# A nanobody on a helical target: which side chains matter?

## The starting design and how it sits

How does a small antibody domain hold on to a surface built mostly from helices? The target is a dATP/dGTP diphosphohydrolase N-terminal domain-containing protein, and the stretch shown may be one domain of it.

Target sequence: MNNVDETLRQRGLRYGSYSDVSELTVELFGAISEKMEGRQEFEPYHIEALHMICNKIARAVCGDPMYADNWHDIAGYAKLVENEIEAAKV

The binder is a nanobody, numbered here simply by counting along the chain.

Starting nanobody: QVQLVESGGRLVQTGGSLRLSCAASGDTSSLKIMGWFRQAPGKEREFVAAILVKFGPTYYADSVAGRFTISRDNAKNTVALQMNSLKPEDTAIYYCAALDSYFSSRGKTYWGQGTQVTVSS

Structure prediction before any mutation:
């Protein structure tokens, strides 16, 4: 890997390249969607959070894995679903 | 086993808008992704936009983000591409595409015949 390639890769380090991130997001969410097919009902907040978590995983993998905001956001989406579930118990 | 037919391509002025449509027929129940690619003269075919059939997430190339909108008719296997703020560099043959897998390396990609979009200055 030469210095030019290193520099170009660094331009996308924080968020990864858009096409790589989108492709991995689609693959991850697609696999999840296939397992959901014909099973229990999922609420819109489940679907939304699962899709966003896949996106943040893709950003971390394709970009800078040390960028804490991607991991923070995964925790945030998971927490939103937890809050919805706890609210539904009442 | 899947046929895609595009329509709506024509000549428009810079800054104008245009809506493309793609109708899918045949064994469409297997489709997972539908989208648009384009090819300008002397260039390779490039990704423009995609929509997932299930739940509807959308994805765009950087060059069209904020100007183009892909949408799908819930009752039909029809996708549309709304193209706003058109520029001469958007001139291309636009191809509808459909994929029967979320993984491009594992599925079959179906292509339409293309519709010409020309943006004049």
């Amino acid at each position: 890997m030469n210095n030019v390639d290193e520099t170009l890769r660094q331009r996308g380090l924080r968020y990864g390249s858009y096409s790589d991130v989108s492709e991995l997001t689609v693959e991850l969410f697609g696999a999840i969607s296939e397992k959901m097919e014909g099973r229990q009902e999922f609420e819109p907040y489940h679907i939304e959070a699962l899709h966003m978590i896949c996106n943040k995983i893709a950003r971390a993998v394709c970009g800078d894995p040390m960028y804490a905001d991607n991991w923070h956001d995964i925790a945030g989406y998971a927490k939103l679903v937890e809050n919805e579930i706890e609210a539904a118990k009442v | 086993q899947v046929q895609l037919v595009e329509s709506g391509g024509r000549l428009v002025q810079t800054g104008g808008s245009l809506r493309l449509s793609c109708a899918a027929s045949g064994d469409t129940s297997s489709l997972k992704i539908m989208g648009w690619f384009r090819q300008a003269p002397g260039k390779e075919r490039e990704f423009v936009a995609a929509i997932l059939v299930k739940f509807g997430p959308t994805y765009y190339a950087d060059s069209v983000a904020g100007r183009f909108t892909i949408s799908r008719d819930n009752a039909k296997n029809t996708v549309a591409l709304q193209m706003n703020s058109l520029k001469p560099e958007d001139t291309a043959i636009y191809y509808c595409a459909a994929l029967d897998s979320y993984f491009s390396s594992r599925g079959k990609t179906y292509w339409g015949q293309g519709t010409q979009v020309t943006v004049s200055s």

Structures and outcomes alike are computed: no change in binding here has been measured, only predicted.

In the starting model, most contacts come from the nanobody's second loop, CDR2. Its Leu52 and Tyr59 lie against the target's Val26, and Tyr59 also hydrogen-bonds to target His51. Its Phe55 sits among target Phe29, Ser33, Met36 and Ile47, Lys54 touches Ser33, and Pro57 rests on Phe29 and His51. From CDR1, Lys32 forms a salt bridge with target Glu34. From CDR3, Tyr102 covers Val26, Gly30 and Glu34, while Phe103 meets Glu27.

## CDR2 and the edge of CDR1

What does Tyr59 contribute? Take Y59A, which trims the side chain to a single methyl group. The design is predicted to be damaging, and the template stays as it was. Tyr59 had packed on target Val26 and hydrogen-bonded to His51; Ala59 has no reliably modelled position. Alanine is probably too small, and has no polar group, to replace either contact.

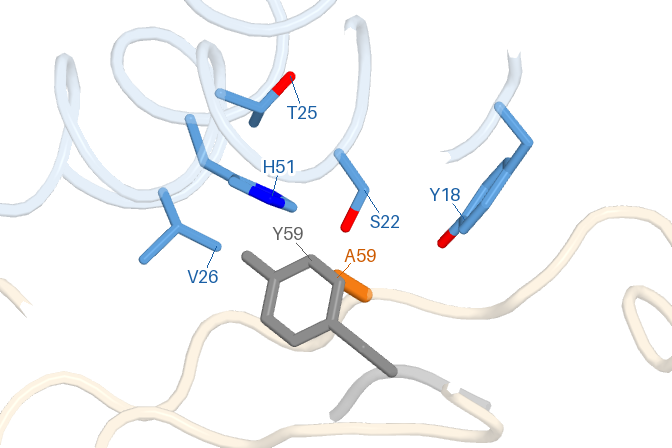
Close-up of Y59A, with the old side chain in gray, the new one in orange and target residues including Val26 and His51 in blue. These views use one predicted model apiece and draw its polar contacts as dashes; the text counts only contacts that most of the models share.

Could a small polar side chain serve at 59, with a change at 55 as well? The next design combines F55V and Y59N. Its predicted binding is weaker, so the template is kept. Phe55 had filled the space among Phe29, Ser33, Met36 and Ile47, and neither new residue is placed with confidence. Both mutations remove an aromatic ring, which may be the trouble, but the pair cannot show which matters more.

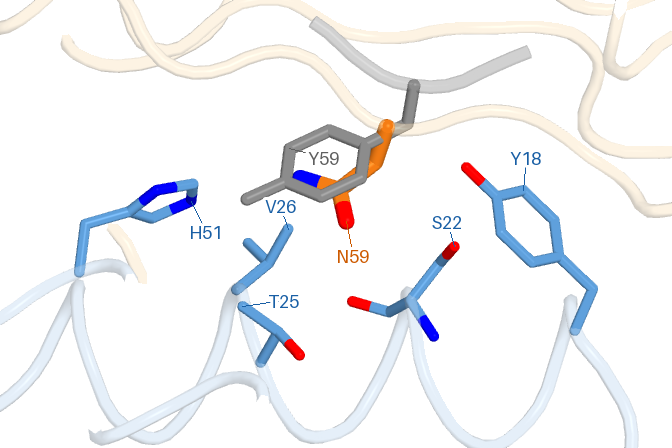
Close-up of Y59N, drawn with target residues Tyr18, Ser22, Thr25, Val26 and His51.

Then what if position 59 keeps a ring and a polar character, as in Y59H? This too underperforms in silico, and the template does not change. The model gives His59 no dependable placement against Val26 or His51. Histidine's ring is smaller and more polar than tyrosine's, so it may suit the greasy contact with Val26 less well.

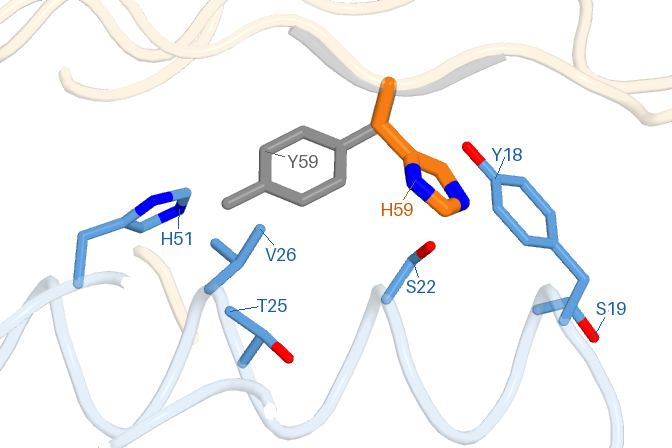
Close-up of Y59H, the variant laid onto the earlier design's pose, with target residues including Ser22, Val26 and His51.

How much freedom is there at Ile33 in CDR1 and Phe55 in CDR2? I33V and F55P arrive together. The combination is computed to be unfavorable and is not carried forward. Ile33 had made only light contact with target Val26, whereas Phe55 had four target neighbors; both replacements are modelled without confidence. Proline lacks phenylalanine's broad ring, a plausible reason for the loss, though the share due to I33V is unknown.

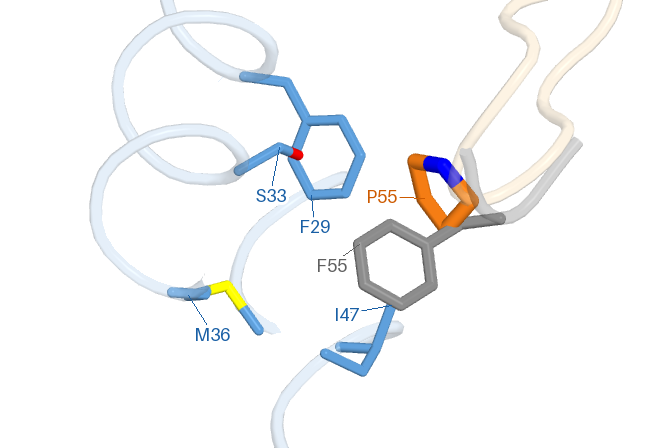
Close-up of F55P, the variant laid onto the earlier design's pose, with target residues Phe29, Ser33, Met36 and Ile47.

## CDR3 beside Glu23

Does one extra methyl group matter where CDR3 skirts the target's Glu23? The mutation is S104T. It is predicted to be tolerated, with binding about the same, and the template stays. Ser104 had grazed Glu23, while Thr104 hydrogen-bonds to it. A new hydrogen bond might be expected to help, yet the contacts do not explain why no gain appears.

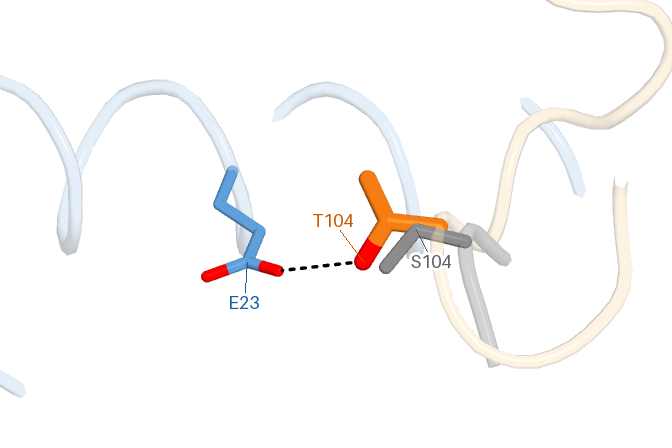
Close-up of S104T beside target residue Glu23.

## CDR2 across Val26, Phe29 and His51

Can Leu52 and Tyr59 change character together? This design carries L52R and Y59L. Predicted binding is weaker, and the template is retained. Leu52 and Tyr59 had both packed on Val26, and the new pair has no trustworthy placement. A charged arginine is a poor match for greasy Val26, and leucine cannot keep tyrosine's hydrogen bond to His51; either could contribute, and the design does not separate them.

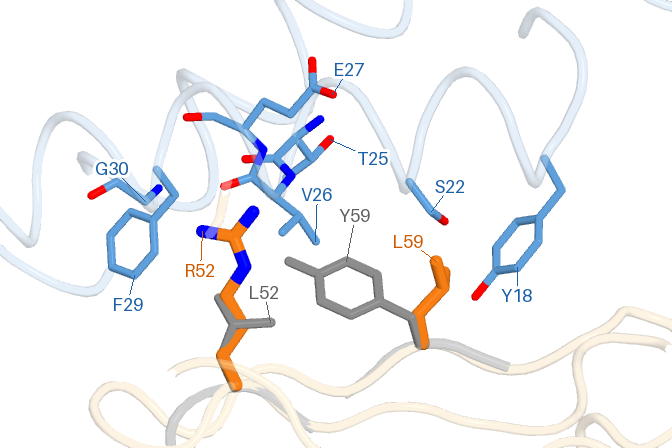
Close-up of Y59L and L52R, the variant laid onto the earlier design's pose, with target residues including Val26, Phe29 and Gly30.

What happens when the compact Pro57 becomes a large aromatic residue, in P57F? The mutation outperforms the template in silico by a wide margin, and becomes part of the new template. Pro57 had touched target Phe29 and His51. Phe57 keeps both and adds Ile47 and Glu48. Nearby, Leu52 now reaches Phe29 and Tyr59 packs on His51, though Phe55 gives up Met36. The larger, greasy ring probably covers more of the surface.

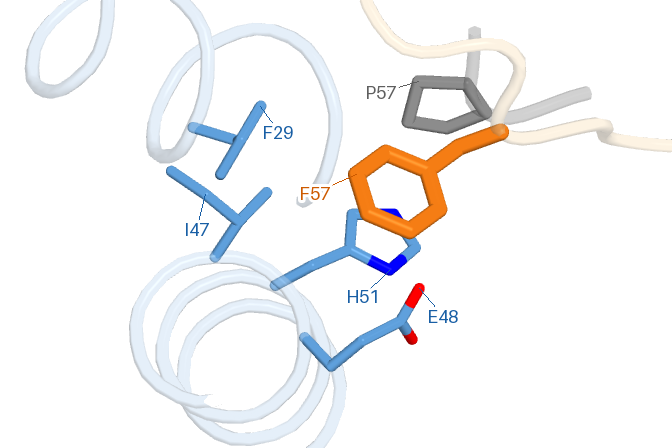
Close-up of P57F with target residues Phe29, Ile47, Glu48 and His51.

Is it the ring that counts at 57, or would any greasy side chain do? F57L puts the question directly. The result is computed to be strongly unfavorable, and Phe57 remains in the template. Leu57 still packs on Phe29 and His51 but loses Ile47 and Glu48, and the whole binding pose shifts. Leucine is greasy but lacks the flat aromatic ring, which seems to suit this patch better.

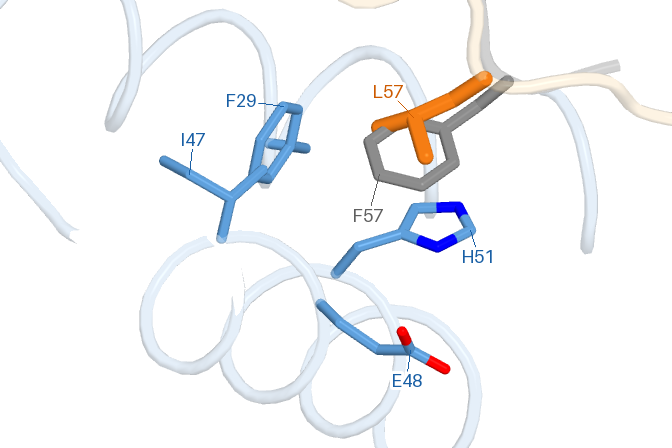
Close-up of F57L with target residues Phe29, Ile47, Glu48 and His51.

## CDR3 at Glu27, and CDR2 and CDR1 again

Would a hydroxyl group help Phe103 in CDR3? F103Y adds one and leaves the ring in place. Predicted binding is essentially unchanged, so the template stands. Tyr103 still packs on target Glu27, and its side chain gains hydrogen bonds to the backbone of Glu27 and Ala31. Elsewhere, the binder's Tyr59 loses its contact with Thr25. Perhaps gain and loss roughly cancel.

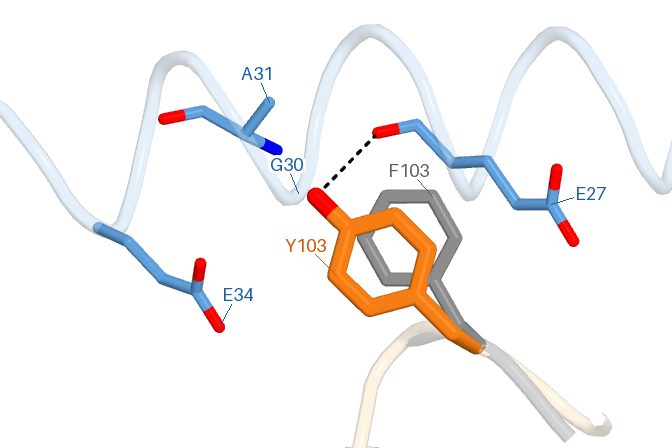
Close-up of F103Y, the old binder laid onto the new pose, with target residues Glu27, Gly30, Ala31 and Glu34.

If leucine replaces phenylalanine at 55, does the contact survive? F55L is predicted to be damaging, and is not kept. In the current template Phe55 packs on Phe29, Ser33 and Ile47; Leu55 holds only Phe29, and the pose moves. The smaller side chain, with no aromatic ring, likely covers too little.

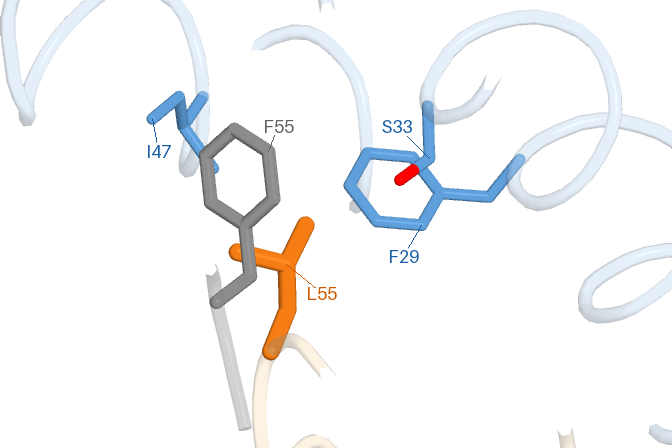
Close-up of F55L with target residues Phe29, Ser33 and Ile47.

And if Ile33 in CDR1 is cut back on its own, as I33A? This underperforms in silico, so Ile33 stays in the template. Ile33 had only brushed target Val26, and Ala33 makes no lasting contact at all. So slight a contact hardly accounts for the loss; the missing greasy bulk may matter in some way the contacts do not show.

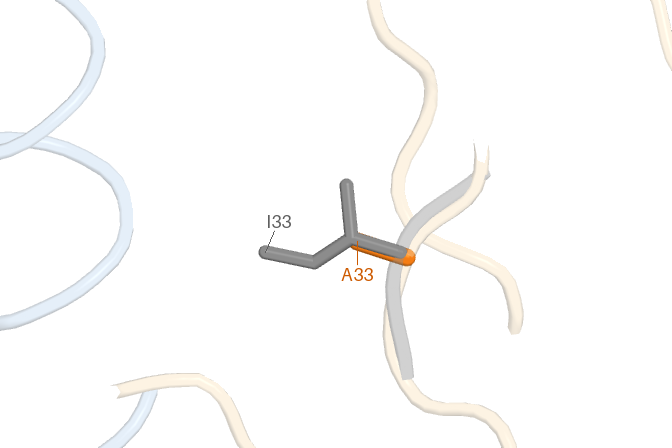
Close-up of I33A, the old binder laid onto the new pose, with no target residue close enough to be drawn.

What if position 55 takes tyrosine while 57 takes leucine? F55Y and F57L come together here. Predicted binding is far weaker, and the template is unchanged. Tyr55 keeps Phe29, Ser33 and Ile47 and even picks up Met36, but Leu57 again lacks Ile47 and Glu48, and Tyr59 loses Ser22. F57L alone brought a similarly large loss, so it may well account for this one; the effect of F55Y remains unknown.

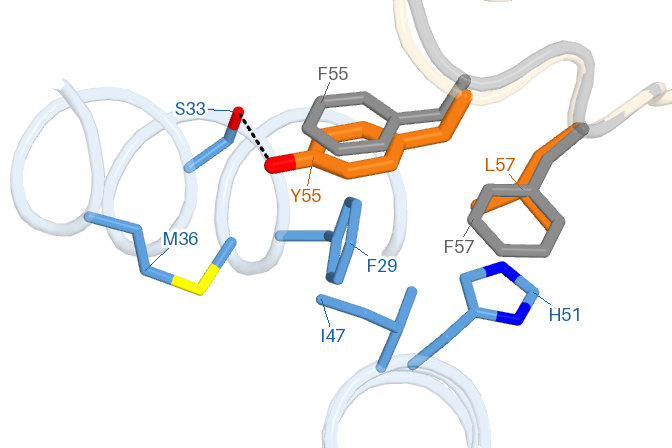
Close-up of F55Y and F57L, the old binder laid onto the new pose, with target residues including Phe29, Met36, Ile47 and His51.

Phe103 took a hydroxyl group; can it also give up its ring? F103L tests that. It is computed to be unfavorable, and the template keeps Phe103. Leu103 still packs on Glu27, and framework residue Phe47 gains a contact with target Ser17, yet the pose shifts. Losing the aromatic ring is the likeliest cause, since tyrosine, which keeps it, did no harm.

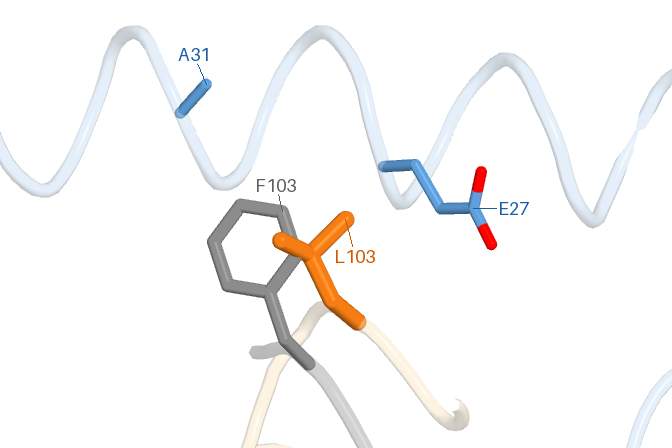
Close-up of F103L with target residues Glu27 and Ala31.

Back at 59, is a hydroxyl group on a short side chain enough? Consider Y59T. It is predicted to be highly damaging, and is set aside. In this template Tyr59 packs on Ser22, Thr25, Val26 and His51 and hydrogen-bonds to His51, whereas Thr59 has no clear modelled position. Threonine has a hydroxyl group, but probably too little bulk.

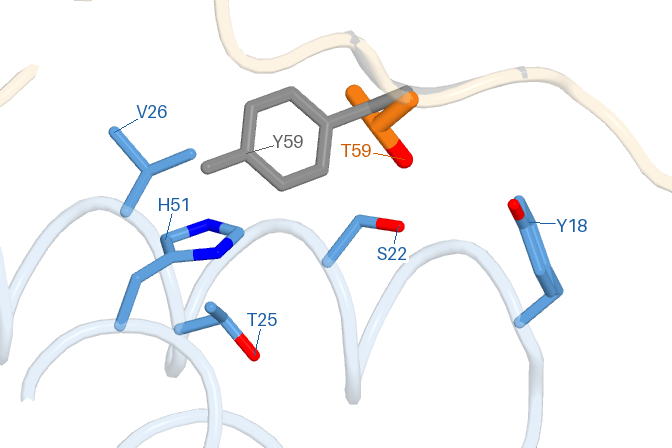
Close-up of Y59T, the variant laid onto the earlier design's pose, with target residues including Thr25, Val26 and His51.

Does the still smaller serine fare any differently, in Y59S? Again predicted binding is much weaker, and Tyr59 remains. Ser59 does no more than graze target Tyr18 and Ser22, so the packing and the hydrogen bond to His51 are gone. Size again looks like the missing ingredient.

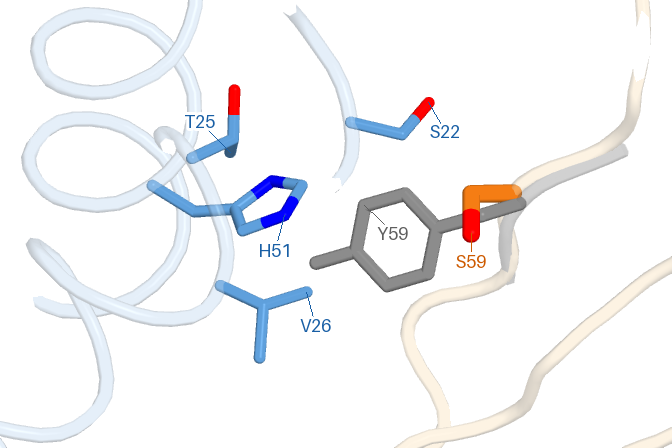
Close-up of Y59S with target residues Ser22, Thr25, Val26 and His51.

Can position 55 use a larger ring, with a change in CDR3 alongside? F55W is paired with R106S. The design is computed to be favorable, and both mutations enter the template. Trp55 keeps Phe29, Ser33 and Ile47, adds Met36 and hydrogen-bonds to Ser33. Residue 106 has no steady target contact before or after. Ser104 gains a hydrogen bond to Glu23, while Leu52 loses Phe29. Tryptophan's larger ring offers a plausible reason, but R106S was never tested apart from it.

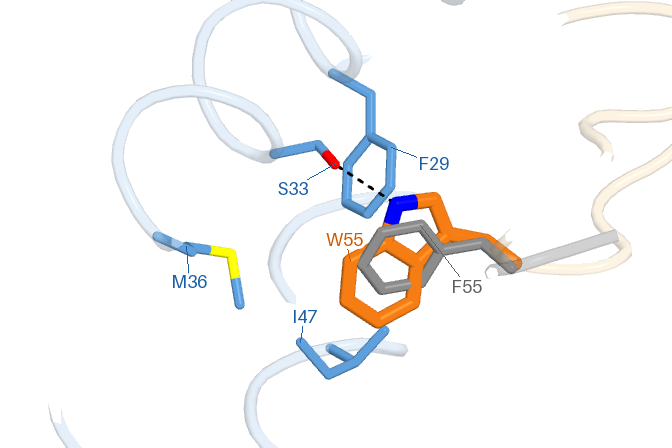
Close-up of F55W with target residues Phe29, Ser33, Met36 and Ile47.

## The final design

This last template, with P57F, F55W and R106S, is the overall best, and its predicted binding is far stronger than the starting design's. Confidence in its modelled interface is only moderate.

Final nanobody: QVQLVESGGRLVQTGGSLRLSCAASGDTSSLKIMGWFRQAPGKEREFVAAILVKWGFTYYADSVAGRFTISRDNAKNTVALQMNSLKPEDTAIYYCAALDSYFSSSGKTYWGQGTQVTVSS

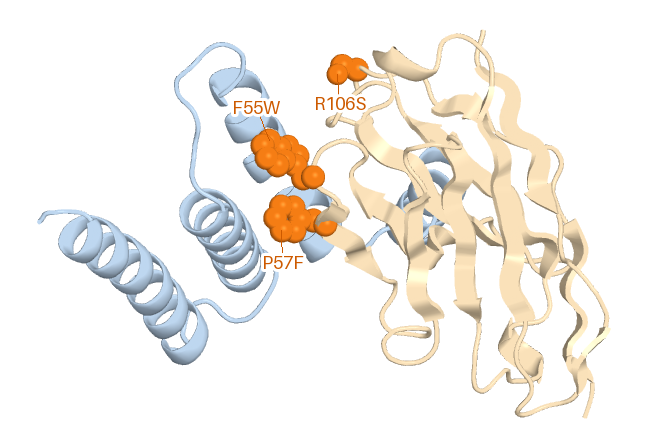
The whole final complex, with the target in pale blue, the binder in pale orange and the side chains that differ from the start as orange spheres.

## What this target wants from a binder

The predictions favor a nanobody that lays broad aromatic side chains from CDR2 over the target's helices. Position 57 wants phenylalanine, against Phe29, Ile47 and His51: both proline and leucine do much worse. Position 55 wants a large ring among Phe29, Ser33, Met36 and Ile47. Leucine is weaker there, and designs with valine or proline also lose, though each carried a second mutation. Tryptophan looks best, with the doubt that R106S came along.

Position 59 wants tyrosine, which combines a large ring with a hydrogen bond to His51. Alanine, histidine, threonine and serine all fall short alone, as do asparagine and leucine in paired designs. At 103, in CDR3 by Glu27, an aromatic residue is favored, and phenylalanine and tyrosine serve about equally.

Smaller lessons carry more doubt. Isoleucine is better kept at 33 than cut to alanine, although it hardly meets the target. Leucine at 52 suits Val26, and arginine there was seen only in a losing pair. At 104, serine and threonine are predicted to be equivalent. What to avoid, then, is shrinking the aromatic residues of CDR2, or assuming that one more hydrogen bond must strengthen binding.